The target was a bacterial protein containing a DUF1330 domain, and the binder was a nanobody.

Target sequence: MQVSNAVNPTQEQLQKFLASDFTGPVAMLNLLKFNTSAAYADGRETDLTGQQAYALYGQQMAPFVFSNGGKLLYSGSAEFTMLGEVEQLWDAVAIMEYPSKEAFVEIVAQPEVHKFAVHREAGLEGQLLIATSQNV

Starting nanobody: EVQLVESGGGQVETGGSLRLSCQASGSVKGILLEAWFRQRPGKEREFVATILTLTGKTTYGSSVKGRFTISRDNAKSTVYLQMNSLKPEDTAVYYCYAGLLPSESWGQGTQVTVSS

Folding the sequences together gives this model.
């Protein structure tokens, strides 16, 4: 099984997600890998680490998500691969719940999120984002 | 790339109605949601209404809920804002917005003026 991190979903992934039969609340599993140093697309100089830049995104994004019906289910550091193998372990794990797949898309496509996203793009080397449903 | 062109703005009396249109062209298949925002004189741009492209789900700002209706014609790649029971405080430049990931597109804006 090959794993490939990315920063943004493809249009095909988003369209298939929205067209899927999946209904109800979405628990989004984030497996996050940070840049060592923040790398802004505009080329600005910075002393921030990738994780620190991602935290600037998180500080603005989290209240926005919460006000739109989302909630944080879990946040933690990835410490050790206890079973299995990956070439490089992710740095952090977060699980954010959204009321629905439509709510997720409605939230992340907002203009406010594009303003915050410069920090995410500067901090994030790549991630997996896996939509899950909670089976009671 | 997506281009958005608004139309339908103008002047109307208090209590009147207007219908704004926003036609999208270019890479329209990538659009996830469309929205209307407005900028009232001396104020920051504010949210008016949103429609999800695939599902048609709509959401409204509290100041316009019950008076404004957003809708979409998928065949024409056009989104509409039906504005009823207009008030002087609805006077603003109205902007069409299309959200894609990772990008976005804005229209040039259309003026709506509601007179007493």
């Amino acid at each position: 099984m090959q794993v490939s991190n990315a920063v943004n979903p493809t249009q095909e992934q988003l369209q298939k997600f929205l067209a899927s039969d999946f209904t109800g609340p979405v628990a989004m599993l984030n497996l996050l890998k940070f840049n060592t140093s923040a790398a802004y697309a505009d080329g600005r100089e910075t002393d921030l680490t990738g994780q620190q830049a991602y935290a600037l995104y998180g500080q603005q994004m989290a209240p926005f998500v919460f006000s739109n019906g989302g909630k944080l289910l879990y946040s933690g550091s990835a410490e050790f691969t206890m079973l299995g193998e990956v070439e490089q372990l992710w740095d952090a794990v977060a699980i954010m719940e959204y009321p629905s797949k439509e709510a997720f898309v409605e939230i992340v496509a907002q203009p406010e999120v594009h303003k915050f996203a410069v920090h995410r793009e500067a901090g994030l080397e790549g991630q997996l984002l896996i939509a899950t449903s909670q089976n009671v | 790339e997506v281009q958005l062109v608004e139309s339908g703005g103008g002047q109307v009396e208090t209590g009147g109605s207007l219908r704004l249109s926003c036609q999208a062209s270019g890479s329209v298949k990538g659009i996830l949601l469309e929205a209307w925002f407005r900028q009232r004189p001396g104020k920051e741009r504010e949210f008016v209404a949103t429609i999800l492209t695939l599902t048609g789900k709509t959401t409204y700002g509290s100041s316009v809920k019950g008076r404004f209706t957003i809708s979409r014609d998928n065949a024409k790649s056009t989104v509409y804002l039906q504005m009823n029971s207009l008030k002087p405080e609805d006077t603003a430049v109205y902007y069409c917005y299309a959200g894609l990931l990772p990008s976005e597109s804005w229209g040039q804006g259309t003026q709506v003026t509601v007179s007493s």

Residues are numbered sequentially along each chain, not by an antibody scheme. The site on the target was largely helical. Q11, L14 and L18 lay on one helical stretch, and E102, V105, E106, V108, A109, P111 and H114 on helices further along, while loops contributed N8, P9 and Q110.

All structures were computer models, and all effects on binding were predicted from them rather than measured. Each candidate was made from, and compared with, the best design so far, called the template.

## Candidate 1: position 52

When introduced into the starting nanobody, L to W at position 52 was predicted to impair binding. In CDR2, the leucine had rested against the target's E102 and E106. With tryptophan, no reliable binding arrangement emerged, perhaps because the large, rigid ring did not fit. Leucine was retained.

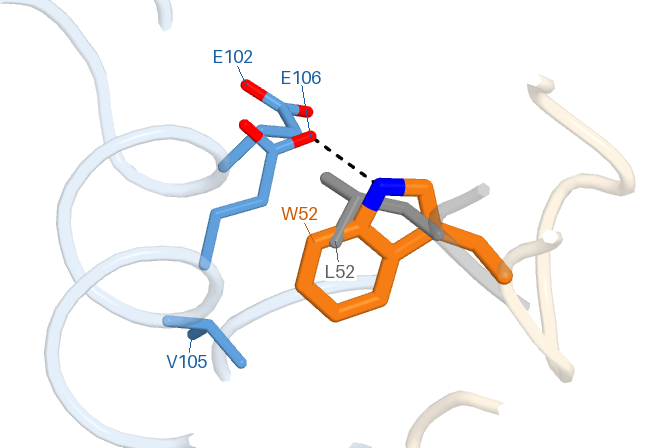
L to W at position 52 near the target's E102, V105 and E106, with the old side chain gray, the new one orange and target residues blue. These views use one predicted model apiece and draw its polar contacts as dashes; a bond that most other predictions lack is treated as absent in the text.

## Candidate 2: position 102

The model suggested that P to G at position 102 left affinity lower than before. This CDR3 proline had packed against the target's N8 while its backbone hydrogen-bonded to H114. The candidate could not be placed with confidence. Glycine removes both the packing surface and the ring that restrains the backbone, and either loss could have mattered. Proline stayed.

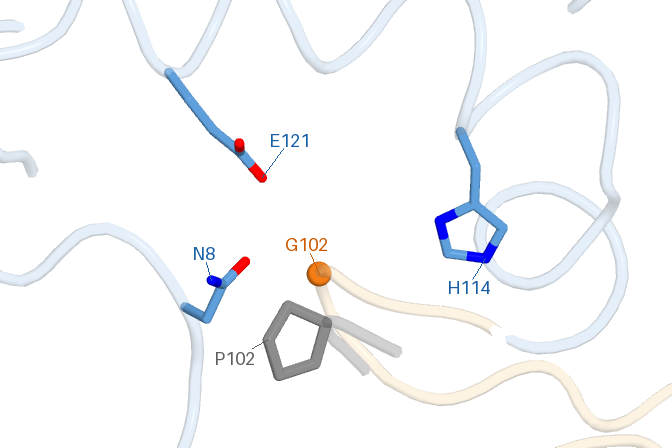
P to G at position 102, with the target's N8, H114 and E121.

## Candidate 3: positions 53, 100 and 101

With T to R at position 53, L to E at position 100 and L to V at position 101 in place, the modelled complex was better than the template's. Position 53 in CDR2 made no stable contact before or after. In CDR3, L100 had only grazed the target's H114, whereas E100 hydrogen-bonded to it through the backbone. The binder's L101 had packed against the target's L14 and V108, with a backbone bond to Q11, while V101 settled against P9 and V108.

The shorter valine may have helped reseat the loop, but no swap could be credited alone. All three were carried forward.

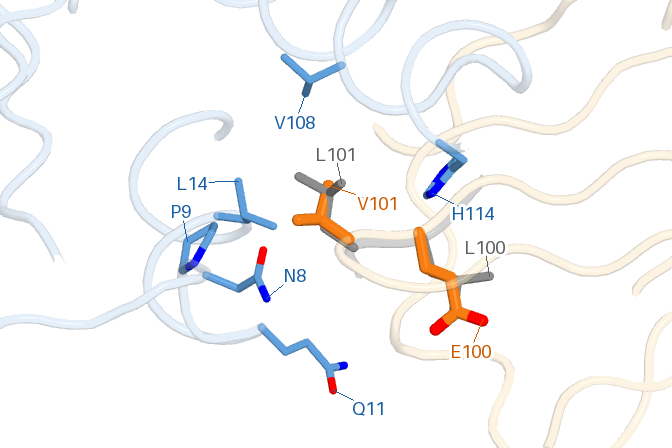
L to V at position 101 and L to E at position 100, with the target's N8, P9, Q11, L14, V108 and H114.

## Candidate 4: positions 30, 33 and 52

Introduced together, G to D at position 30, L to Y at position 33 and L to Y at position 52 severely impaired predicted binding. In CDR1, G30 had brushed the target's Q11 and L33 had packed against E106 and A109. The binder's L52 had also leaned on E106. No dependable complex formed. Two added rings may have crowded the helix, although the aspartate could also have contributed. The template was unchanged.

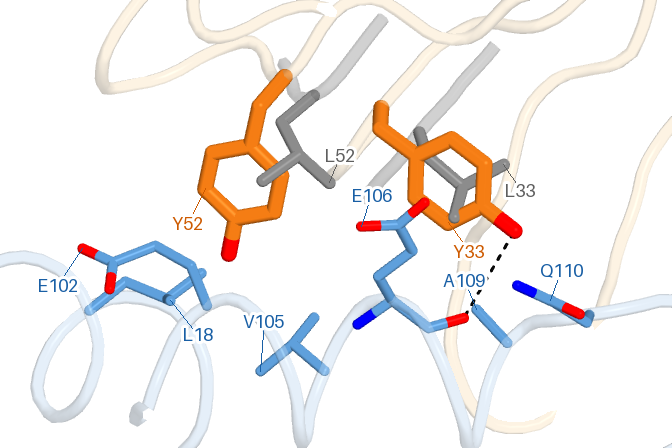
L to Y at positions 33 and 52, with target residues including E106, A109 and Q110.

## Candidate 5: position 29

The model indicated that K to S at position 29 left affinity about where it was. The CDR1 lysine had bonded to the target's Q11 through its backbone, and serine did likewise with Q15. A backbone bond needs no particular side chain, which probably explained the tolerance. The swap was not adopted.

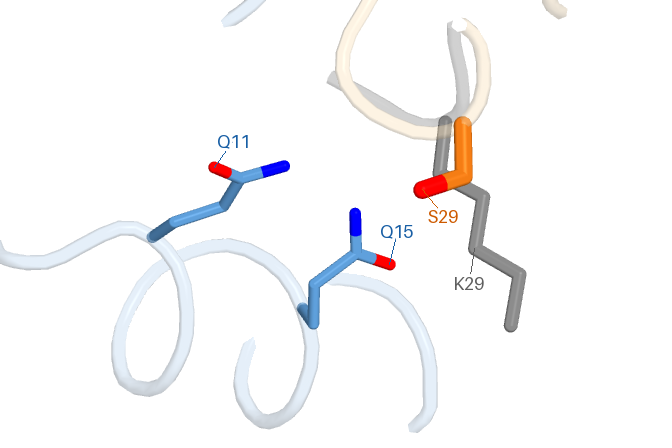
K to S at position 29 beside the target's Q11 and Q15, with the old binder laid onto the new pose.

## Candidate 6: position 33

With L to V at position 33, the target was predicted to be engaged better than by the template. This CDR1 side chain shifted from the target's E106 and A109 to A109 and Q110. In CDR2, R53 and L54 gained backbone hydrogen bonds to E106, and L54 also packed against it, although the binder's framework W106 lost touch with the target's P111. The smaller side chain apparently let CDR2 close onto the helix. This candidate became the template.

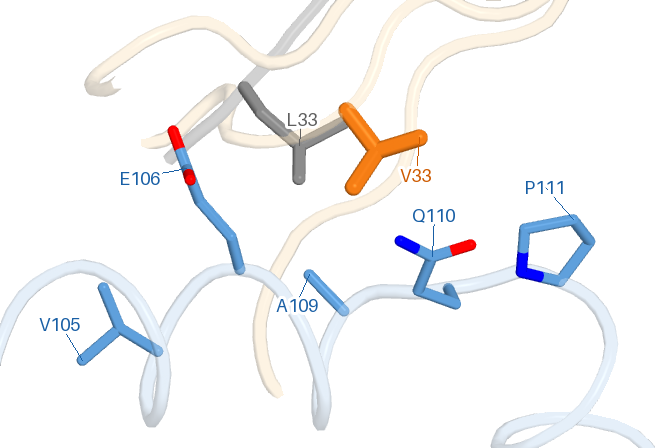
L to V at position 33, with target residues including E106, A109 and Q110.

## Candidate 7: positions 53 and 55

In the new template, R to S at position 53 with T to I at position 55 weakened computed binding. Both original CDR2 residues had made backbone hydrogen bonds to the target's E106, and T55 had also bonded through its side chain. Their replacements scarcely reached it. Isoleucine has no hydroxyl to offer a carboxylate, but the missing backbone bonds suggested that the loop had also shifted. Neither swap was kept.

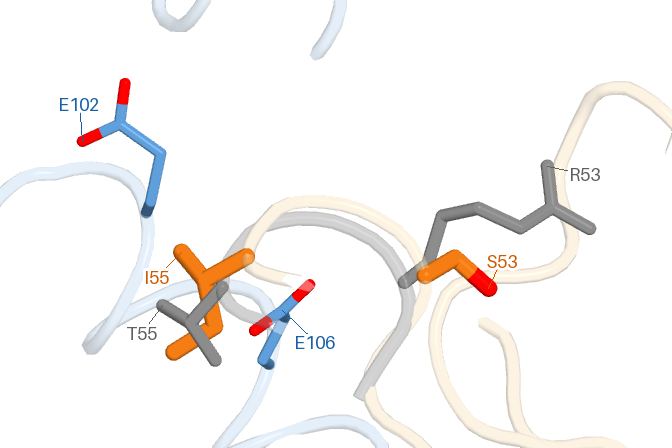
T to I at position 55 and R to S at position 53, with the target's E102 and E106.

## Candidate 8: position 33

According to the model, V to I at position 33 lowered affinity. Isoleucine kept valine's contacts with the target's A109 and Q110 and added E106, while the binder's Y97 gained a hydrogen bond to H114. However, the binder's R53 and L54 lost their backbone bonds to E106, and L54 its packing there. As with leucine, one extra carbon seemed enough to hold CDR2 away. Valine remained.

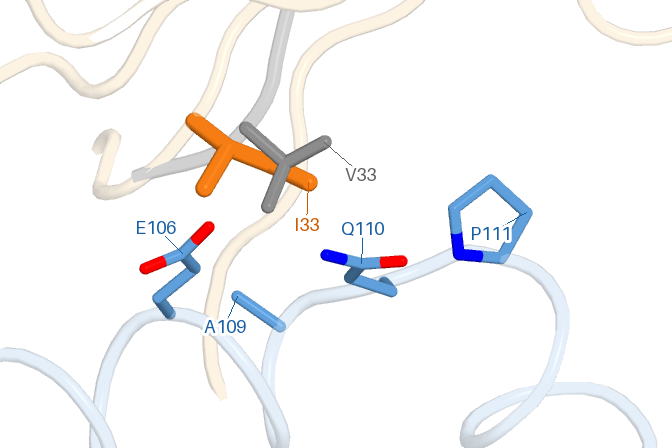
V to I at position 33, with the target's E106, A109, Q110 and P111.

## Candidate 9: positions 33, 54 and 97

With V to N at position 33, L to R at position 54 and Y to R at position 97, predicted engagement was far worse than the template's. The binder's V33 had packed against the target's A109 and Q110, L54 against L18, E102 and E106, and Y97 in CDR3 against P111. Replacing all three with polar or charged residues gave no credible complex, plausibly through loss of nonpolar packing. The candidate was discarded.

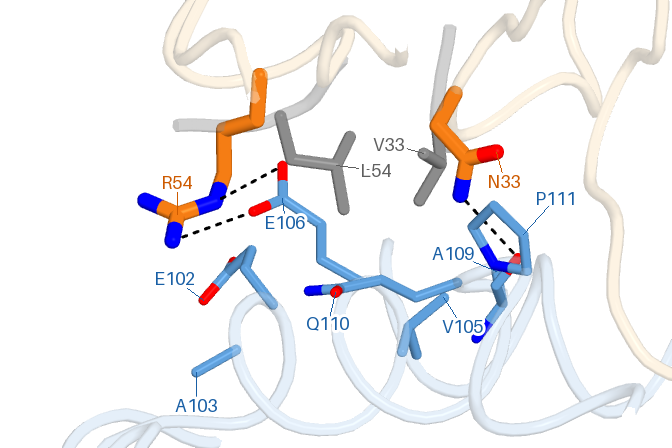
L to R at position 54 and V to N at position 33, with target residues including E102, E106, A109 and Q110.

## Candidate 10: position 97

Introduced alone, Y to T at position 97 was predicted to impair binding severely. The CDR3 tyrosine had lain against the target's P111, and without it the binder found no well-defined position. Aromatic rings pack favorably against proline, and threonine was probably too small to substitute. Tyrosine was retained.

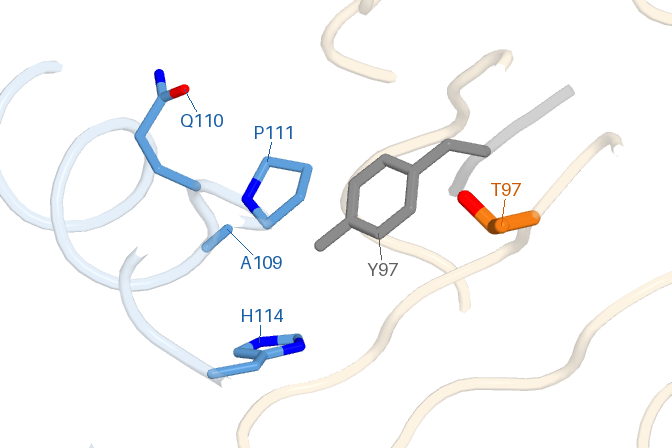
Y to T at position 97, with the target's A109, Q110, P111 and H114.

## Candidate 11: positions 54 and 100

The model suggested that L to H at position 54 with E to I at position 100 left affinity far lower. The binder's L54 had packed against the target's L18, E102 and E106, and the backbone of its E100 had bonded to H114. No trustworthy arrangement remained. Histidine may have been too polar beside L18, or the branched isoleucine may have disturbed CDR3. Both swaps were dropped.

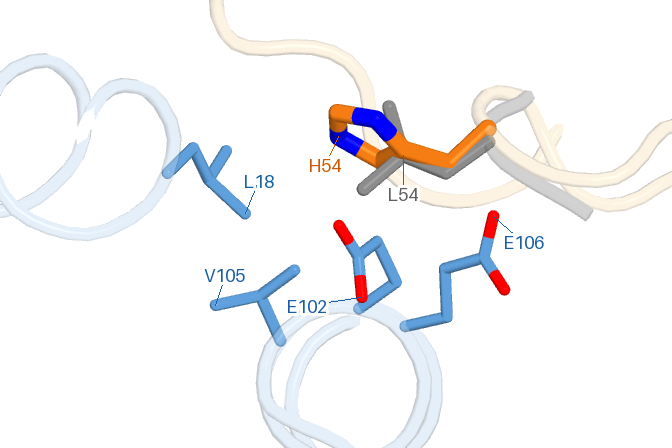
L to H at position 54 near the target's L18, E102, V105 and E106, with the variant laid onto the earlier design's pose.

## Candidate 12: position 54

With L to F at position 54, modelled engagement was better than the template's. Phenylalanine preserved the CDR2 leucine's packing against the target's L18, E102 and E106, along with its backbone bond to E106, and also reached V105. The broader ring probably covered the nonpolar patch of L18 and V105 more fully. This became the template.

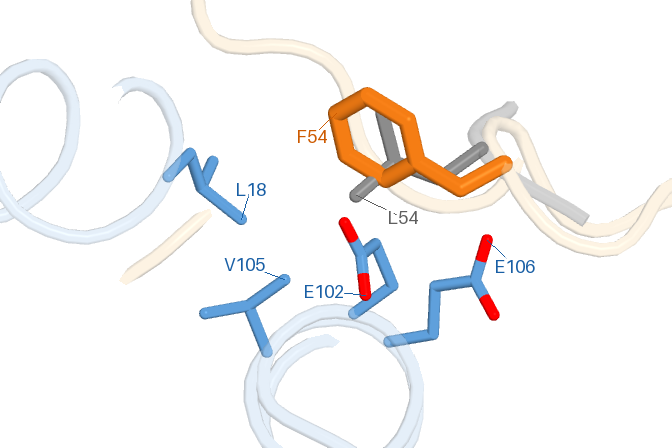
L to F at position 54, with the target's L18, E102, V105 and E106.

## Candidate 13: positions 30, 54 and 99

Introducing G to R at position 30, F to R at position 54 and G to S at position 99 impaired predicted binding. The binder's R30 packed against the target's Q11, where glycine had made no lasting contact. In CDR3, S99 turned glancing contacts into hydrogen bonds with H114 and the backbone of A109. The binder's R54 formed a salt bridge with E106 but gave up L18 and V105.

The backbone bonds from binder positions 53, 54 and 55 to E106 also disappeared, as did V33's packing against it. The new polar contacts apparently could not repay these losses, and the template stood.

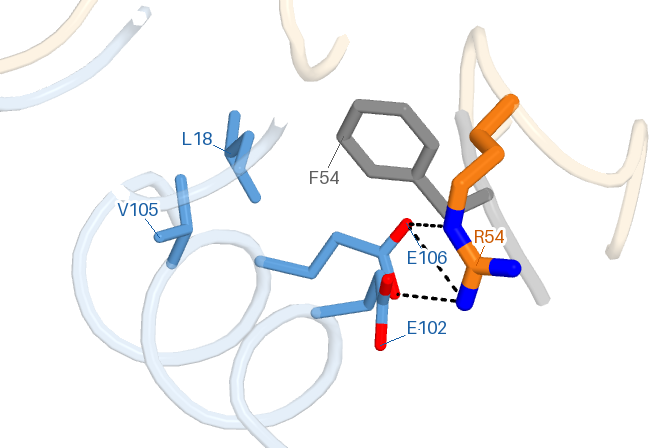
F to R at position 54, with the target's L18, E102, V105 and E106.

## Candidate 14: positions 52, 97 and 102

In the model, L to E at position 52, Y to E at position 97 and P to D at position 102 left affinity far lower. These binder residues had packed against the target's E106, P111 and N8, respectively, and no convincing complex survived their replacement. The swaps put an acid beside the acidic E106 and removed two residues whose individual replacement had already been unfavorable. None was kept.

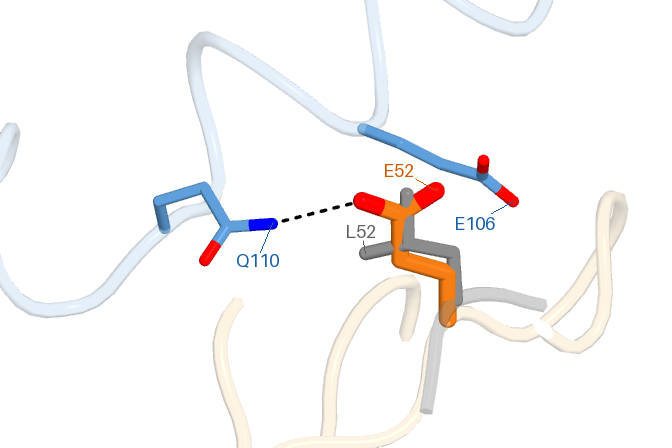
L to E at position 52, with the target's E106 and Q110.

## Candidate 15: positions 32 and 55

With L to A at position 32 and T to S at position 55, the target was predicted to be engaged better than before. In CDR1, alanine kept leucine's contact with the target's V105 but not with A109. In CDR2, serine kept threonine's backbone bond to E106 but not its side-chain bond, and R53 lost its bond to E106 as well. The contacts therefore did not explain the gain, though smaller side chains may have eased the fit. Both swaps entered the template.

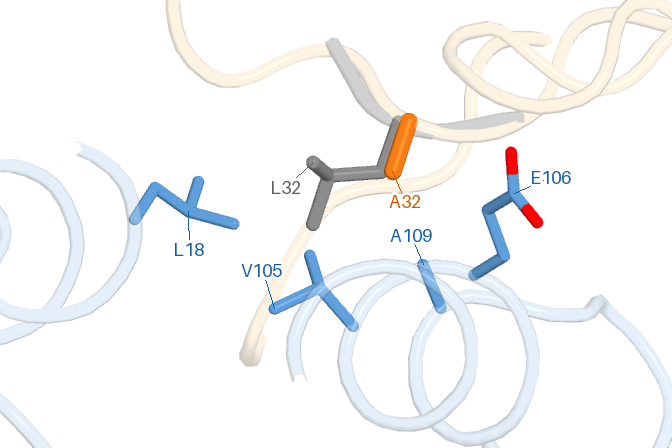
L to A at position 32, with the target's L18, V105, E106 and A109.

## Candidate 16: positions 55 and 101

When introduced together, S to E at position 55 and V to I at position 101 reduced predicted binding. The binder's E55 kept the backbone bond to the target's E106 but brought a like charge close to it. Its I101 added V105 to valine's contacts with P9, L14, V108 and A109, yet lacked the backbone bond to Q11. Elsewhere, the binder's A32 gained contact with E106, and Y97 bonded to the backbone of A109. Repulsion or the lost bond may have outweighed these additions, and both swaps were rejected.

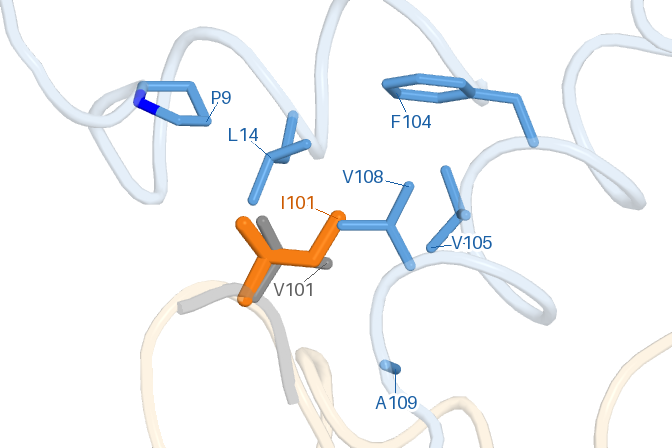
V to I at position 101, with target residues including P9, L14, V105, V108 and A109.

## Candidate 17: position 52

The model suggested that L to N at position 52 left affinity essentially unchanged. Asparagine packed against the target's E106, as leucine had, and added a hydrogen bond to Q110, which may only have offset the cost of shedding water from the amide. Modest size seemed to matter more here than hydrophobicity. The template kept leucine.

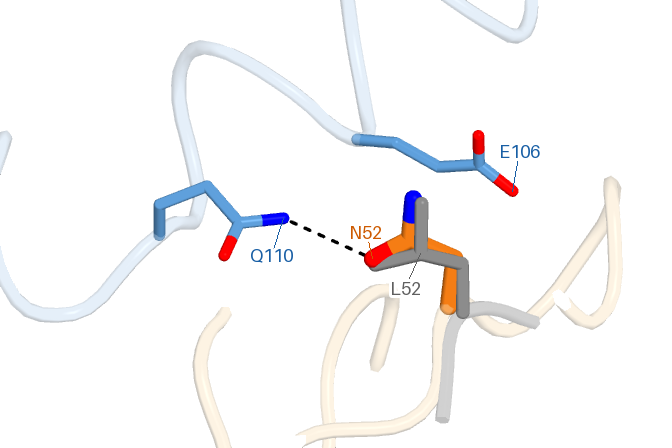
L to N at position 52, with the target's E106 and Q110.

## Candidate 18: position 103

With S to A at position 103, computed engagement was about as good as the template's. Both residues hydrogen-bonded to the target's H114 through the CDR3 backbone, so the hydroxyl appeared dispensable. The swap was not carried forward.

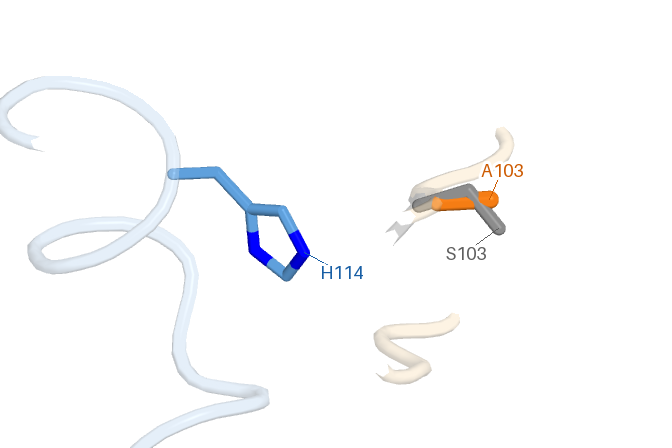
S to A at position 103, with the target's H114.

## The resulting design

Candidate 15 was the best overall, with a confidently modelled interface and predicted binding far better than that of the start. Its swaps had placed A32, V33, R53, F54, S55, E100 and V101 in the nanobody.

Final sequence: EVQLVESGGGQVETGGSLRLSCQASGSVKGIAVEAWFRQRPGKEREFVATILRFSGKTTYGSSVKGRFTISRDNAKSTVYLQMNSLKPEDTAVYYCYAGEVPSESWGQGTQVTVSS

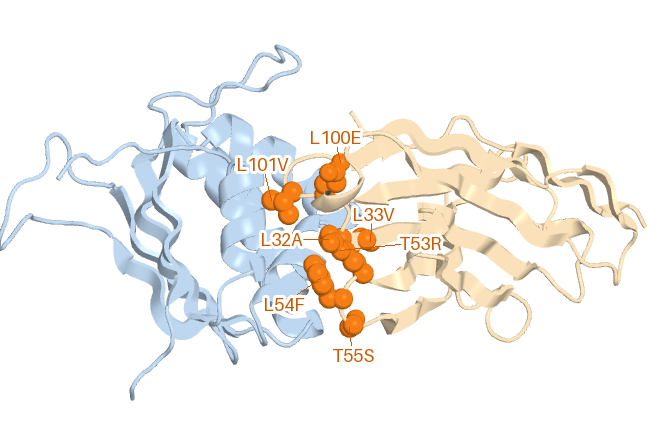
The whole final complex, with the target pale blue, the binder pale orange and side chains that differ from the start as orange spheres.

The predictions favored a binder that fitted closely around the target's helices. They called for a large nonpolar ring at binder position 54 to cover the target's L18 and V105, and a tyrosine at position 97 to lie against P111, alongside framework F37. Small side chains suited CDR1, with valine preferred to leucine or isoleucine at position 33, and alanine at 32 accepted together with serine at 55. Position 52 took a modest, uncharged residue.

In CDR3, the favored design set V101 against the target's P9, L14, V108 and A109, and P102 against N8. Its hydrogen bonds came from the backbone, joining binder positions 54 and 55 to the target's E106, position 101 to Q11, and positions 100, 102 and 103 to H114.

The predictions argued against added bulk at binder positions 33 and 52, and against removing Y97 or P102. Less certainly, since these swaps came only in combinations, they disfavored acids near the target's E106 and polar or charged replacements at binder position 54.